Scientist: The target is a putative RNA-directed DNA polymerase from the 50 kb inversion clade, possibly just one domain of it. Its sequence is: MSKFDIEKFDGKISFSIWRVQMRVVLIQSRLKKVLDGKSKKPTSMTDDQWDELDEKTLSSIQLCLSNEVLLEVANKETVAALWLKLETLYMT

The binder is a nanobody, numbered sequentially rather than by an antibody scheme, and it starts as: EVQLVESGGGLVQAGGSLRLSCAASGSLSKNYDMGWYRQAPGKQRVVVASIESDGTTYYSNSVKGRFTISRDNAKNTVYLQMNSLKPEDTAVYYCWLIDDKDNLYWGQGTQVTVSS

The predicted pose of the binder on its target:
């Protein structure tokens, strides 16, 4: 994510353009599958490798959220859970 | 594999307009999304706009109301009409394409320079 300047999502800007921004960044970093959850784990990857990848991806997404939004999703421990919560709260 | 070729960049005075084009070629999927990022000197890339295969558009706050993204599916080409240009819009503009298998492709970039 260090190669992209990501506008933080604050709940006031369009979630849709922020979601596009995140999709581009995650695809570029080969992390988009983490959004889809553990059912998308490659068979060549161990569960420990997936968990490490998920943790890193989770931290990266959280850094792209304002403190106000982060409080709404701070208890989510996987990317898939955090992403689903964001979509539930903001995609309408 | 997909190739993207941007064109339409150049030097323009503040308040002016430019129209960027990005033509896609190669093994294109039935549905794909396209859009633009830009990178100002010494800065990282930032999202500008996107357009989905169905024509739905999204814009960053910094360009909303001034820029218009559009597409011509017959030509596999996306356009960025940039109006009311400001010096802070000076950047290399990169076209991108995401196909229906989540493959991401980048163009080479086209320079836009807005003088005051």
């Amino acid at each position: 994510m260090s190669k992209f300047d990501i506008e933080k999502f604050d709940g006031k800007i369009s979630f849709s353009i922020w979601r596009v921004q995140m999709r581009v960044v995650l695809i570029q970093s080969r992390l988009k599958k983490v959004l889809d959850g553990k059912s998308k784990k490659p068979t060549s990857m161990t569960d420990d490798q997936w968990d490490e990848l998920d943790e890193k991806t989770l931290s990266s997404i959280q850094l792209c959220l304002s403190n106000e939004v982060l409080l709404e999703v701070a208890n989510k421990e996987t990317v898939a859970a955090l992403w689903l919560k964001l979509e539930t709260l903001y995609m309408t | 594999e997909v190739q993207l070729v941007e064109s339409g960049g150049g030097l323009v005075q503040a308040g002016g307009s430019l129209r960027l084009s990005c033509a896609a070629s190669g093994s294109l999927s039935k549905n794909y999304d396209m859009g633009w990022y830009r990178q100002a000197p010494g800065k990282q890339r930032v999202v500008v706009a996107s357009i989905e295969s169905d024509g739905t558009t999204y814009y960053s706050n910094s360009v909303k109301g001034r820029f218009t993204i559009s597409r011509d599916n017959a030509k596999n080409t996306v356009y960025l009409q940039m109006n009311s240009l400001k010096p802070e819009d000076t950047a290399v503009y990169y076209c991108w394409l995401i196909d229906d298998k989540d493959n991401l492709y980048w163009g080479q970039g086209t320079q836009v320079t807005v003088s005051s």

Where does it sit?

Colleague: On a helical stretch of the target, where hydrophobic Ile17, Val20, Val24 and Ile27 lie near positively charged Arg23 and Lys32, and on loop residues including Phe4 and Ser14. Every structure and binding effect here is predicted, as none of these binders has been made or tested.

Scientist: The binder's Asp33, in CDR1, forms a salt bridge with target Arg23. Its Asp102, in CDR3, pairs with Arg23 and Lys32 and rests against Ile27. What do Asp33Ser and Asp102Phe do together?

Colleague: The variant ranks worse and cannot be placed reliably on the target. Removing both negative charges probably costs it that basic patch, though neither edit can be blamed individually.

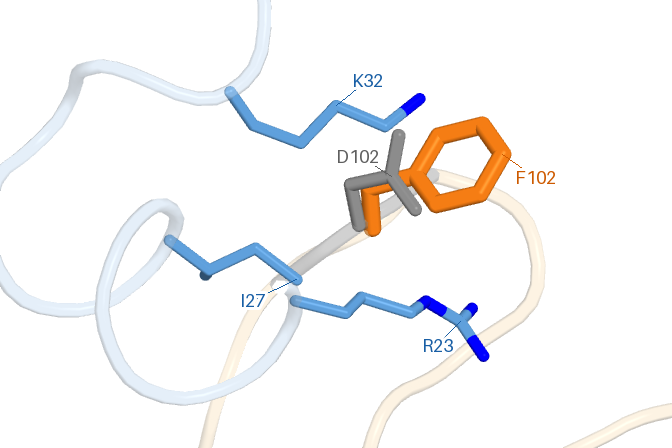
Asp102Phe overlaid on the parent's pose near Arg23, Ile27 and Lys32, with the old side chain gray, the new one orange and target residues blue. Each close-up shows one of several predicted models, with close polar atoms joined by dashes; the description keeps to bonds found in a majority of the models.

Scientist: What about Ser29Pro? That CDR1 serine makes no lasting contact with the target.

Colleague: Predicted affinity increases, and this becomes the parent, the design that further edits build on. Proline makes no steady contact either. It may stiffen the loop in a useful shape, but the contacts don't explain the gain.

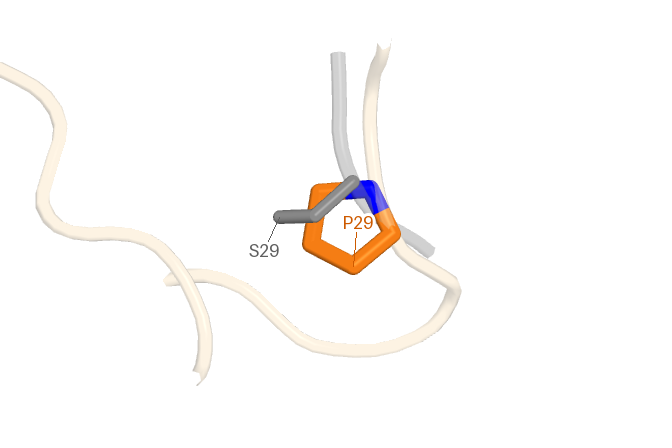
Ser29Pro, with no target residue near enough to draw.

Scientist: Binder Tyr59, in CDR2, grazes target Ile17, while Ile98, in CDR3, lies against Arg23 and Ile27. How do Tyr59Ile and Ile98Pro fare?

Colleague: They bring a predicted loss. The nanobody takes a different pose, with neither new residue steadily touching the target. Proline could both remove packing and bend CDR3, but its effect isn't isolated.

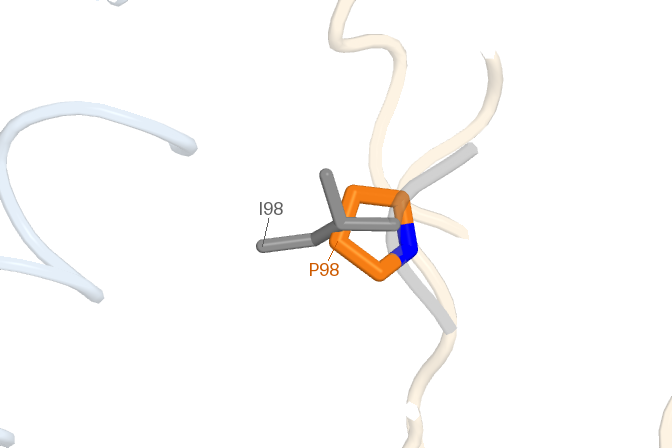
Ile98Pro, with the parent overlaid on the new pose and no target residue in range.

Scientist: Take Tyr58Asn with Asp102Glu. The CDR2 tyrosine leans on target Ser16 and Ile17. The aspartate bridges to Arg23 and Lys32 and touches Ile27, but sits near the like charge of target Asp36.

Colleague: The ranking is about the same, so the parent stays. Asn58 still meets Ser16 and Ile17. Glu102 keeps the Arg23 salt bridge but only packs against Lys32. This suggests the ring is dispensable and a longer acid tolerable, unless opposing effects cancel.

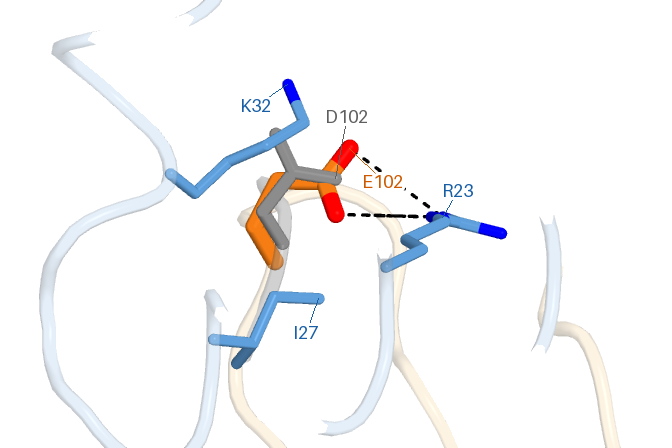
Asp102Glu beside target Arg23, Ile27 and Lys32.

Scientist: And Tyr59Lys, where the tyrosine just brushes target Ile17?

Colleague: Predicted affinity is essentially unchanged, and the edit isn't kept. Lysine brushes Ile17 too, so the position seems too peripheral for the added charge to matter.

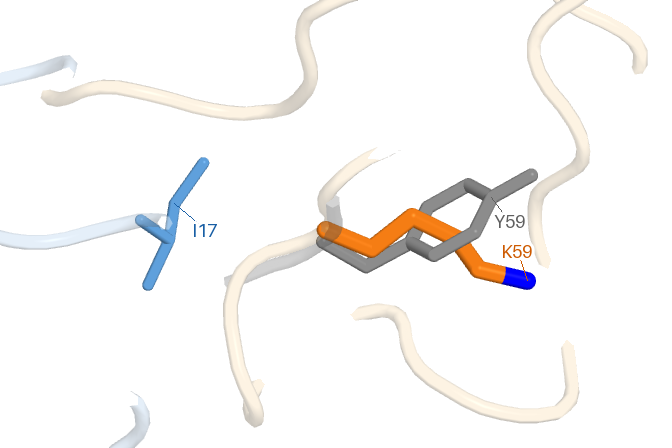
Tyr59Lys near target Ile17.

Scientist: What does Tyr58Asp do to the binder's contact with Ser16 and Ile17?

Colleague: This variant ranks higher and is the new parent. Asp58 stays against Ile17 and trades the Ser16 contact for a hydrogen bond to target Ser14. A short carboxylate is a good acceptor for a serine hydroxyl, which plausibly explains the gain.

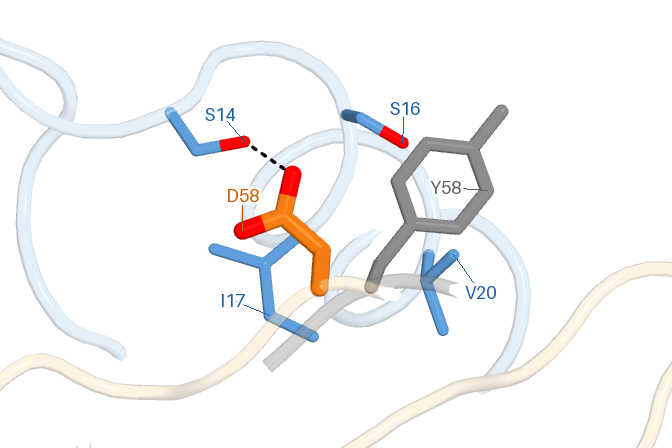
Tyr58Asp among target Ser14, Ser16, Ile17 and Val20.

Scientist: In CDR3, Trp96 rests on target Val20, and Leu104 on Val24, Ile27 and Gln28. Suppose we take Trp96Tyr and Leu104Val.

Colleague: That is a large predicted loss, with no dependable pose. Both side chains shrink, which may leave gaps over the hydrophobic face of the helix.

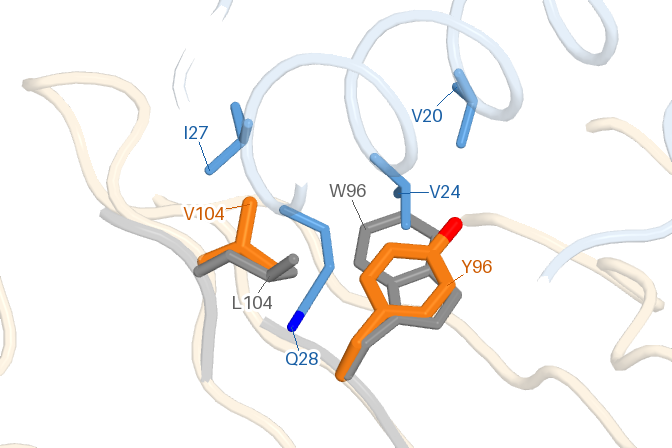
Trp96Tyr and Leu104Val overlaid on the parent's pose near target Val20, Val24, Ile27 and Gln28.

Scientist: Asp102 in this parent forms salt bridges with target Arg23 and Lys32. What about Asp102Tyr alone?

Colleague: Predicted affinity decreases sharply, and the placement becomes uncertain. A bulky neutral ring cannot supply the charge pairing, which apparently outweighs any repulsion from Asp36.

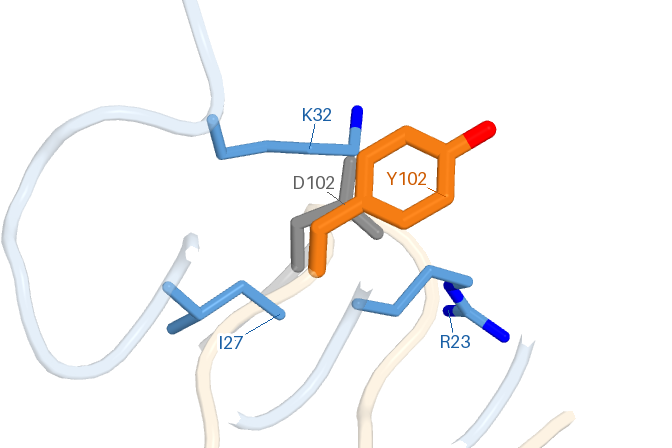
Asp102Tyr overlaid on the parent's pose near target Arg23, Ile27 and Lys32.

Scientist: How about Asp33Glu with Trp96Ile, changing the binder's CDR1 partner for Arg23 and its ring on Val20?

Colleague: The pair ranks far lower and yields no trustworthy pose. The charge survives, so the longer reach of glutamate, the missing ring or both could be responsible.

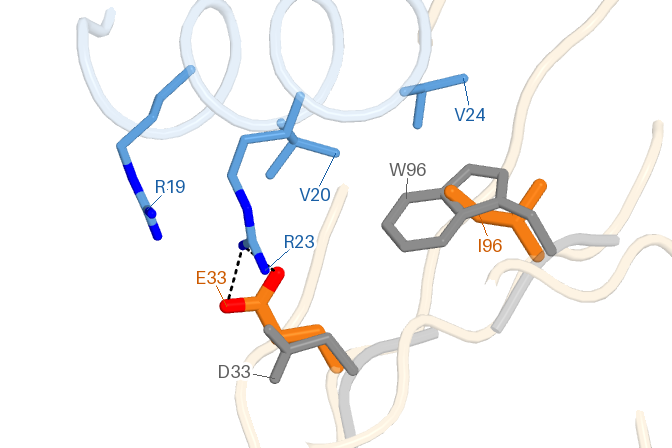
Asp33Glu and Trp96Ile near target Arg19, Val20, Arg23 and Val24.

Scientist: What if Asp102Ile puts an aliphatic side chain where the acid pairs with Arg23 and Lys32?

Colleague: The predicted loss is large, and no clear binding mode emerges. Isoleucine is smaller than tyrosine, so the missing charge looks a likelier cause than bulk alone.

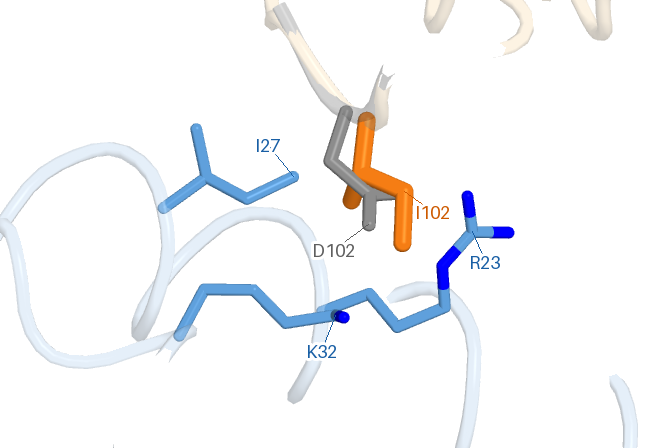
Asp102Ile overlaid on the parent's pose near target Arg23, Ile27 and Lys32.

Scientist: Leu104Ile swaps one isomer for another, where the binder covers Val24, Ile27 and Gln28. What happens?

Colleague: It ranks much worse, without a reliable pose. Isoleucine branches right next to the backbone, as does the valine tried here earlier, so the fit may depend on leucine's shape as well as its hydrophobicity.

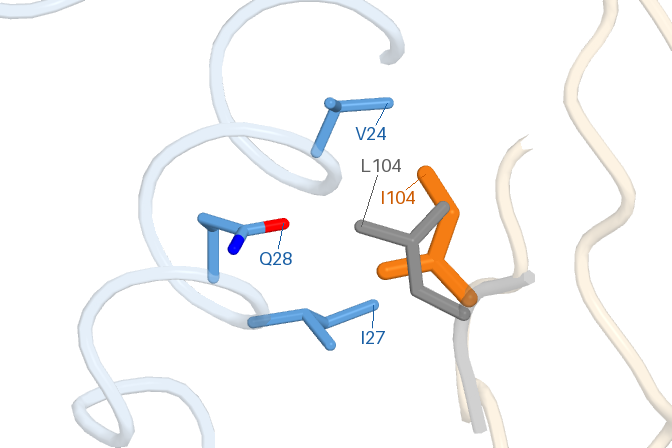
Leu104Ile overlaid on the parent's pose near target Val24, Ile27 and Gln28.

Scientist: Binder Ser50, in CDR2, sits against target Val20. What comes of Ser50Trp?

Colleague: A steep decrease in predicted affinity, and the complex can't be modelled with confidence. Serine is already touching the helix, so there is probably no room for tryptophan.

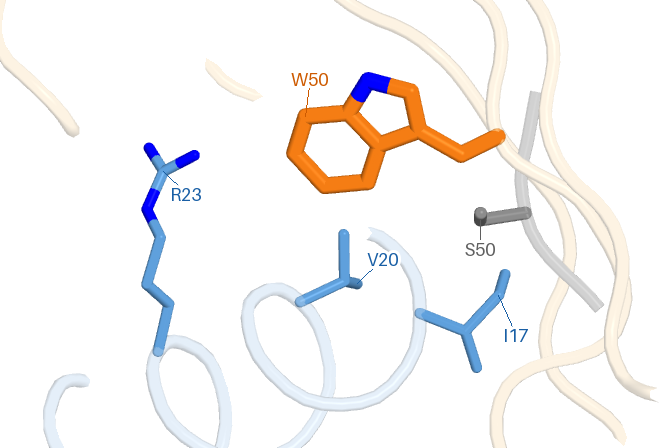
Ser50Trp near target Ile17, Val20 and Arg23.

Scientist: Also in CDR2, Glu52 skims target Ser16, while Asp58 hydrogen-bonds to Ser14 and touches Ile17. What about Glu52Phe and Asp58Leu?

Colleague: Together they rank far worse, leaving the pose unresolved. Leucine cannot make that hydrogen bond, although the new ring at 52 may also contribute.

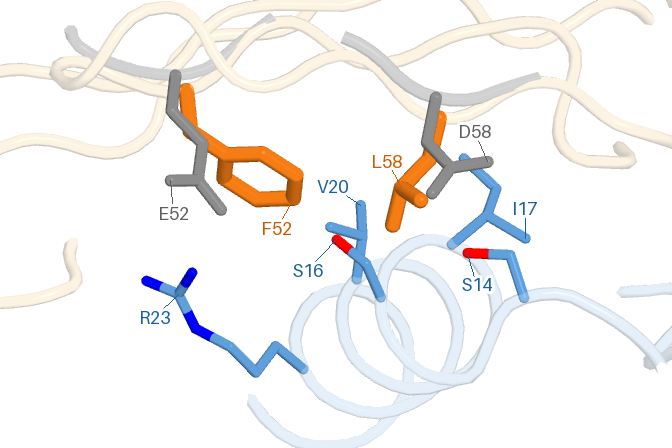
Glu52Phe and Asp58Leu overlaid on the parent's pose near target Ser14, Ser16, Ile17 and Val20.

Scientist: Consider Glu52Leu with Tyr59Phe. The old residues only lightly touch target Ser16 and Ile17, respectively.

Colleague: Predicted affinity increases greatly, and both edits pass into the parent. Leu52 now grazes Val20, and Phe59 still grazes Ile17. Losing a charge beside a hydrophobic patch might help, but such faint contacts don't account for the size of the gain, and neither edit can take sole credit.

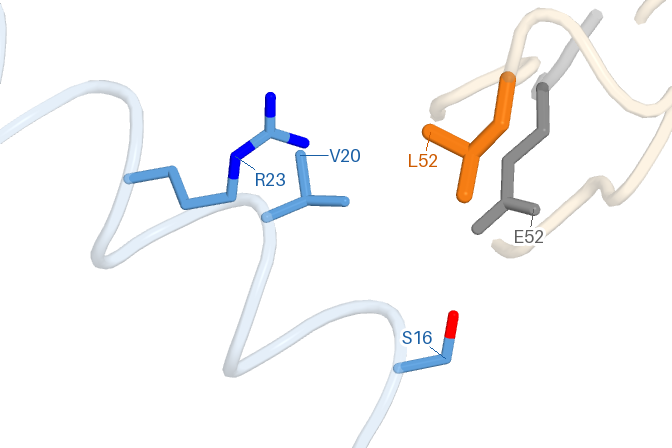
Glu52Leu near target Ser16, Val20 and Arg23.

Scientist: Asp102 now forms its salt bridge with Lys32 and packs on Ile27, still close to Asp36. How does Asp102Ile fare in this parent?

Colleague: It ranks lower, though this time there is a pose to read. Ile102 touches Ile27 and Lys32, and both its backbone and binder Asn103 hydrogen-bond to Lys32. But the salt bridge goes, as do the contacts of binder Ser50 with Val20, Trp96 with Val24 and Trp106 with Gln28. The acid seems to help seat the wider interface.

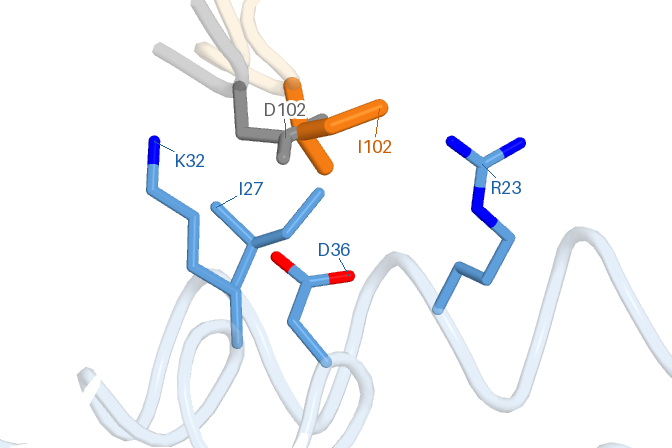
Asp102Ile among target Arg23, Ile27, Lys32 and Asp36.

Scientist: What about Asp58Asn and Phe59Ile? The aspartate bonds to target Ser14 and lies on Ile17, which the phenylalanine only brushes.

Colleague: They give a large predicted loss, with no credible placement. Asparagine may be a weaker partner for Ser14, as it showed no such bond earlier. Isoleucine at 59 has also appeared in another lower-ranked pair, so either edit could matter.

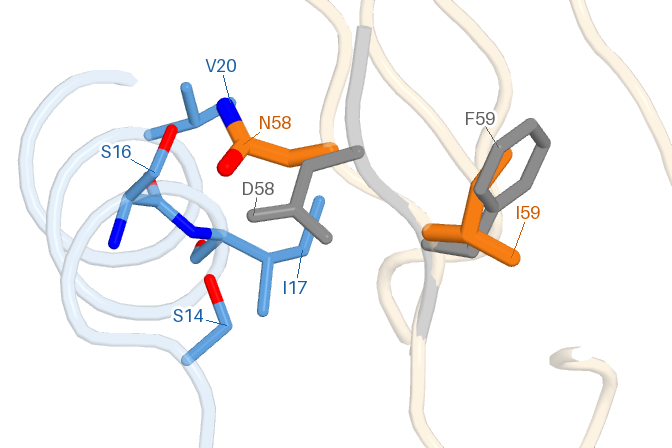
Asp58Asn and Phe59Ile overlaid on the parent's pose near target Ser14, Ser16, Ile17 and Val20.

Scientist: And Asp33Thr with Ser50Glu, where the binder pairs with Arg23 and touches Val20?

Colleague: That variant ranks far lower. Glu50 hydrogen-bonds to Ser16 and lies against Ile17 and Val20, but Thr33 has no steady contact. Binder Trp96 also loses Val24, Asp102 loses Ile27, and Trp106 loses its bond to Gln28. The new contacts apparently cannot offset the lost salt bridge and looser packing.

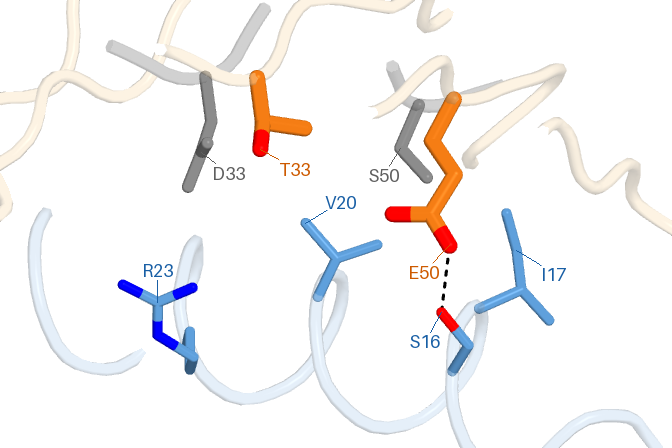
Asp33Thr and Ser50Glu near target Ser16, Ile17, Val20 and Arg23.

Scientist: What does Asp33Gln do by itself, in place of that salt bridge to Arg23?

Colleague: Predicted affinity decreases. Glutamine makes only glancing contact with Val20 and Arg23, suggesting that a neutral polar group is no substitute for the short acid.

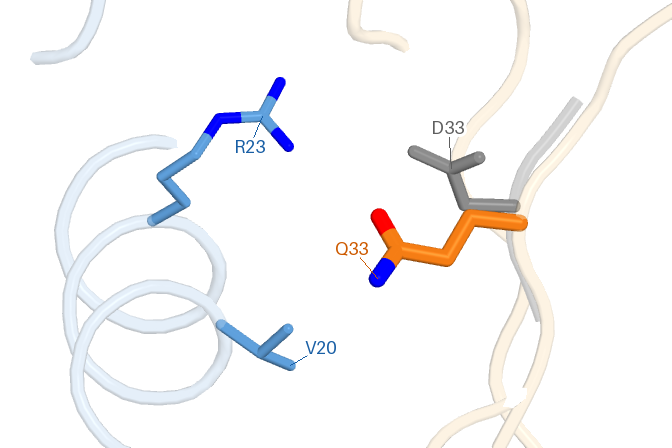
Asp33Gln beside target Val20 and Arg23.

Scientist: Thr57, in the binder's CDR2, has no stable contact with the target. What about Thr57Leu?

Colleague: It ranks about level with the parent and isn't carried forward. Leucine makes no steady contact either, so it presumably has nothing to pack against.

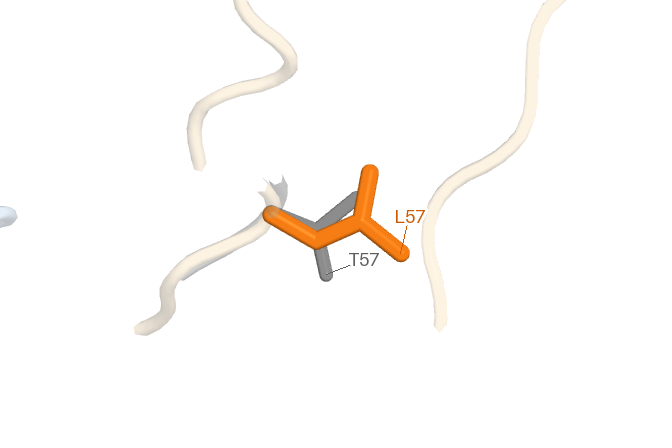
Thr57Leu, with no target residue close enough to show.

Scientist: Which design comes out best overall?

Colleague: The one carrying Ser29Pro, Glu52Leu, Tyr58Asp and Tyr59Phe. It ranks far better than the start, although its predicted interface is only moderately confident. Its sequence is: EVQLVESGGGLVQAGGSLRLSCAASGSLPKNYDMGWYRQAPGKQRVVVASILSDGTTDFSNSVKGRFTISRDNAKNTVYLQMNSLKPEDTAVYYCWLIDDKDNLYWGQGTQVTVSS

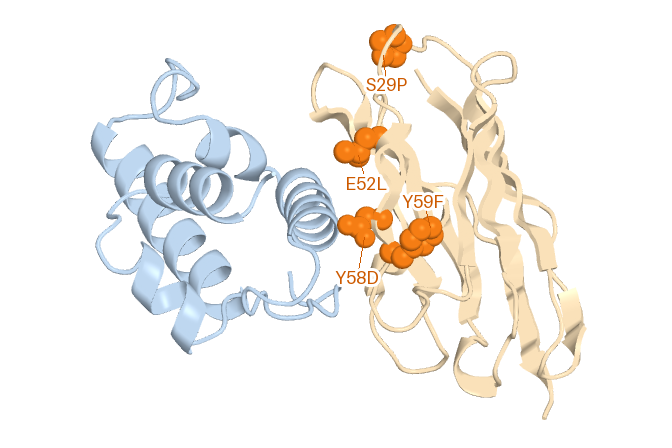
The final complex, with the target pale blue, the binder pale orange and the side chains that differ from the start as orange spheres.

Scientist: So what does this target want from a binder?

Colleague: The predictions favor short acids around a closely fitted hydrophobic center. Binder Asp33 pairs with target Arg23, Asp102 pairs with Lys32, and Asp58 accepts a hydrogen bond from Ser14. Between them, Trp96, Ile98 and Leu104 cover Val20, Val24 and Ile27, with a small serine at 50. Pro29 is favored too, as are Leu52 and Phe59 together, for reasons the contacts leave open.

The framework also contributes, though no variant probes it. Binder Tyr37 and Trp106 pack on target Phe4 and Val24, Val47 meets Ile17 and Gln21, and Gln44 and Arg45 hydrogen-bond to the backbone of the N-terminal loop.

The predictions argue against neutral residues at 33 or 102, a bulky ring at 50, and branching next to the backbone at 104. Replacing Trp96, Ile98 or Asp58 also looks risky, though that evidence comes from paired edits.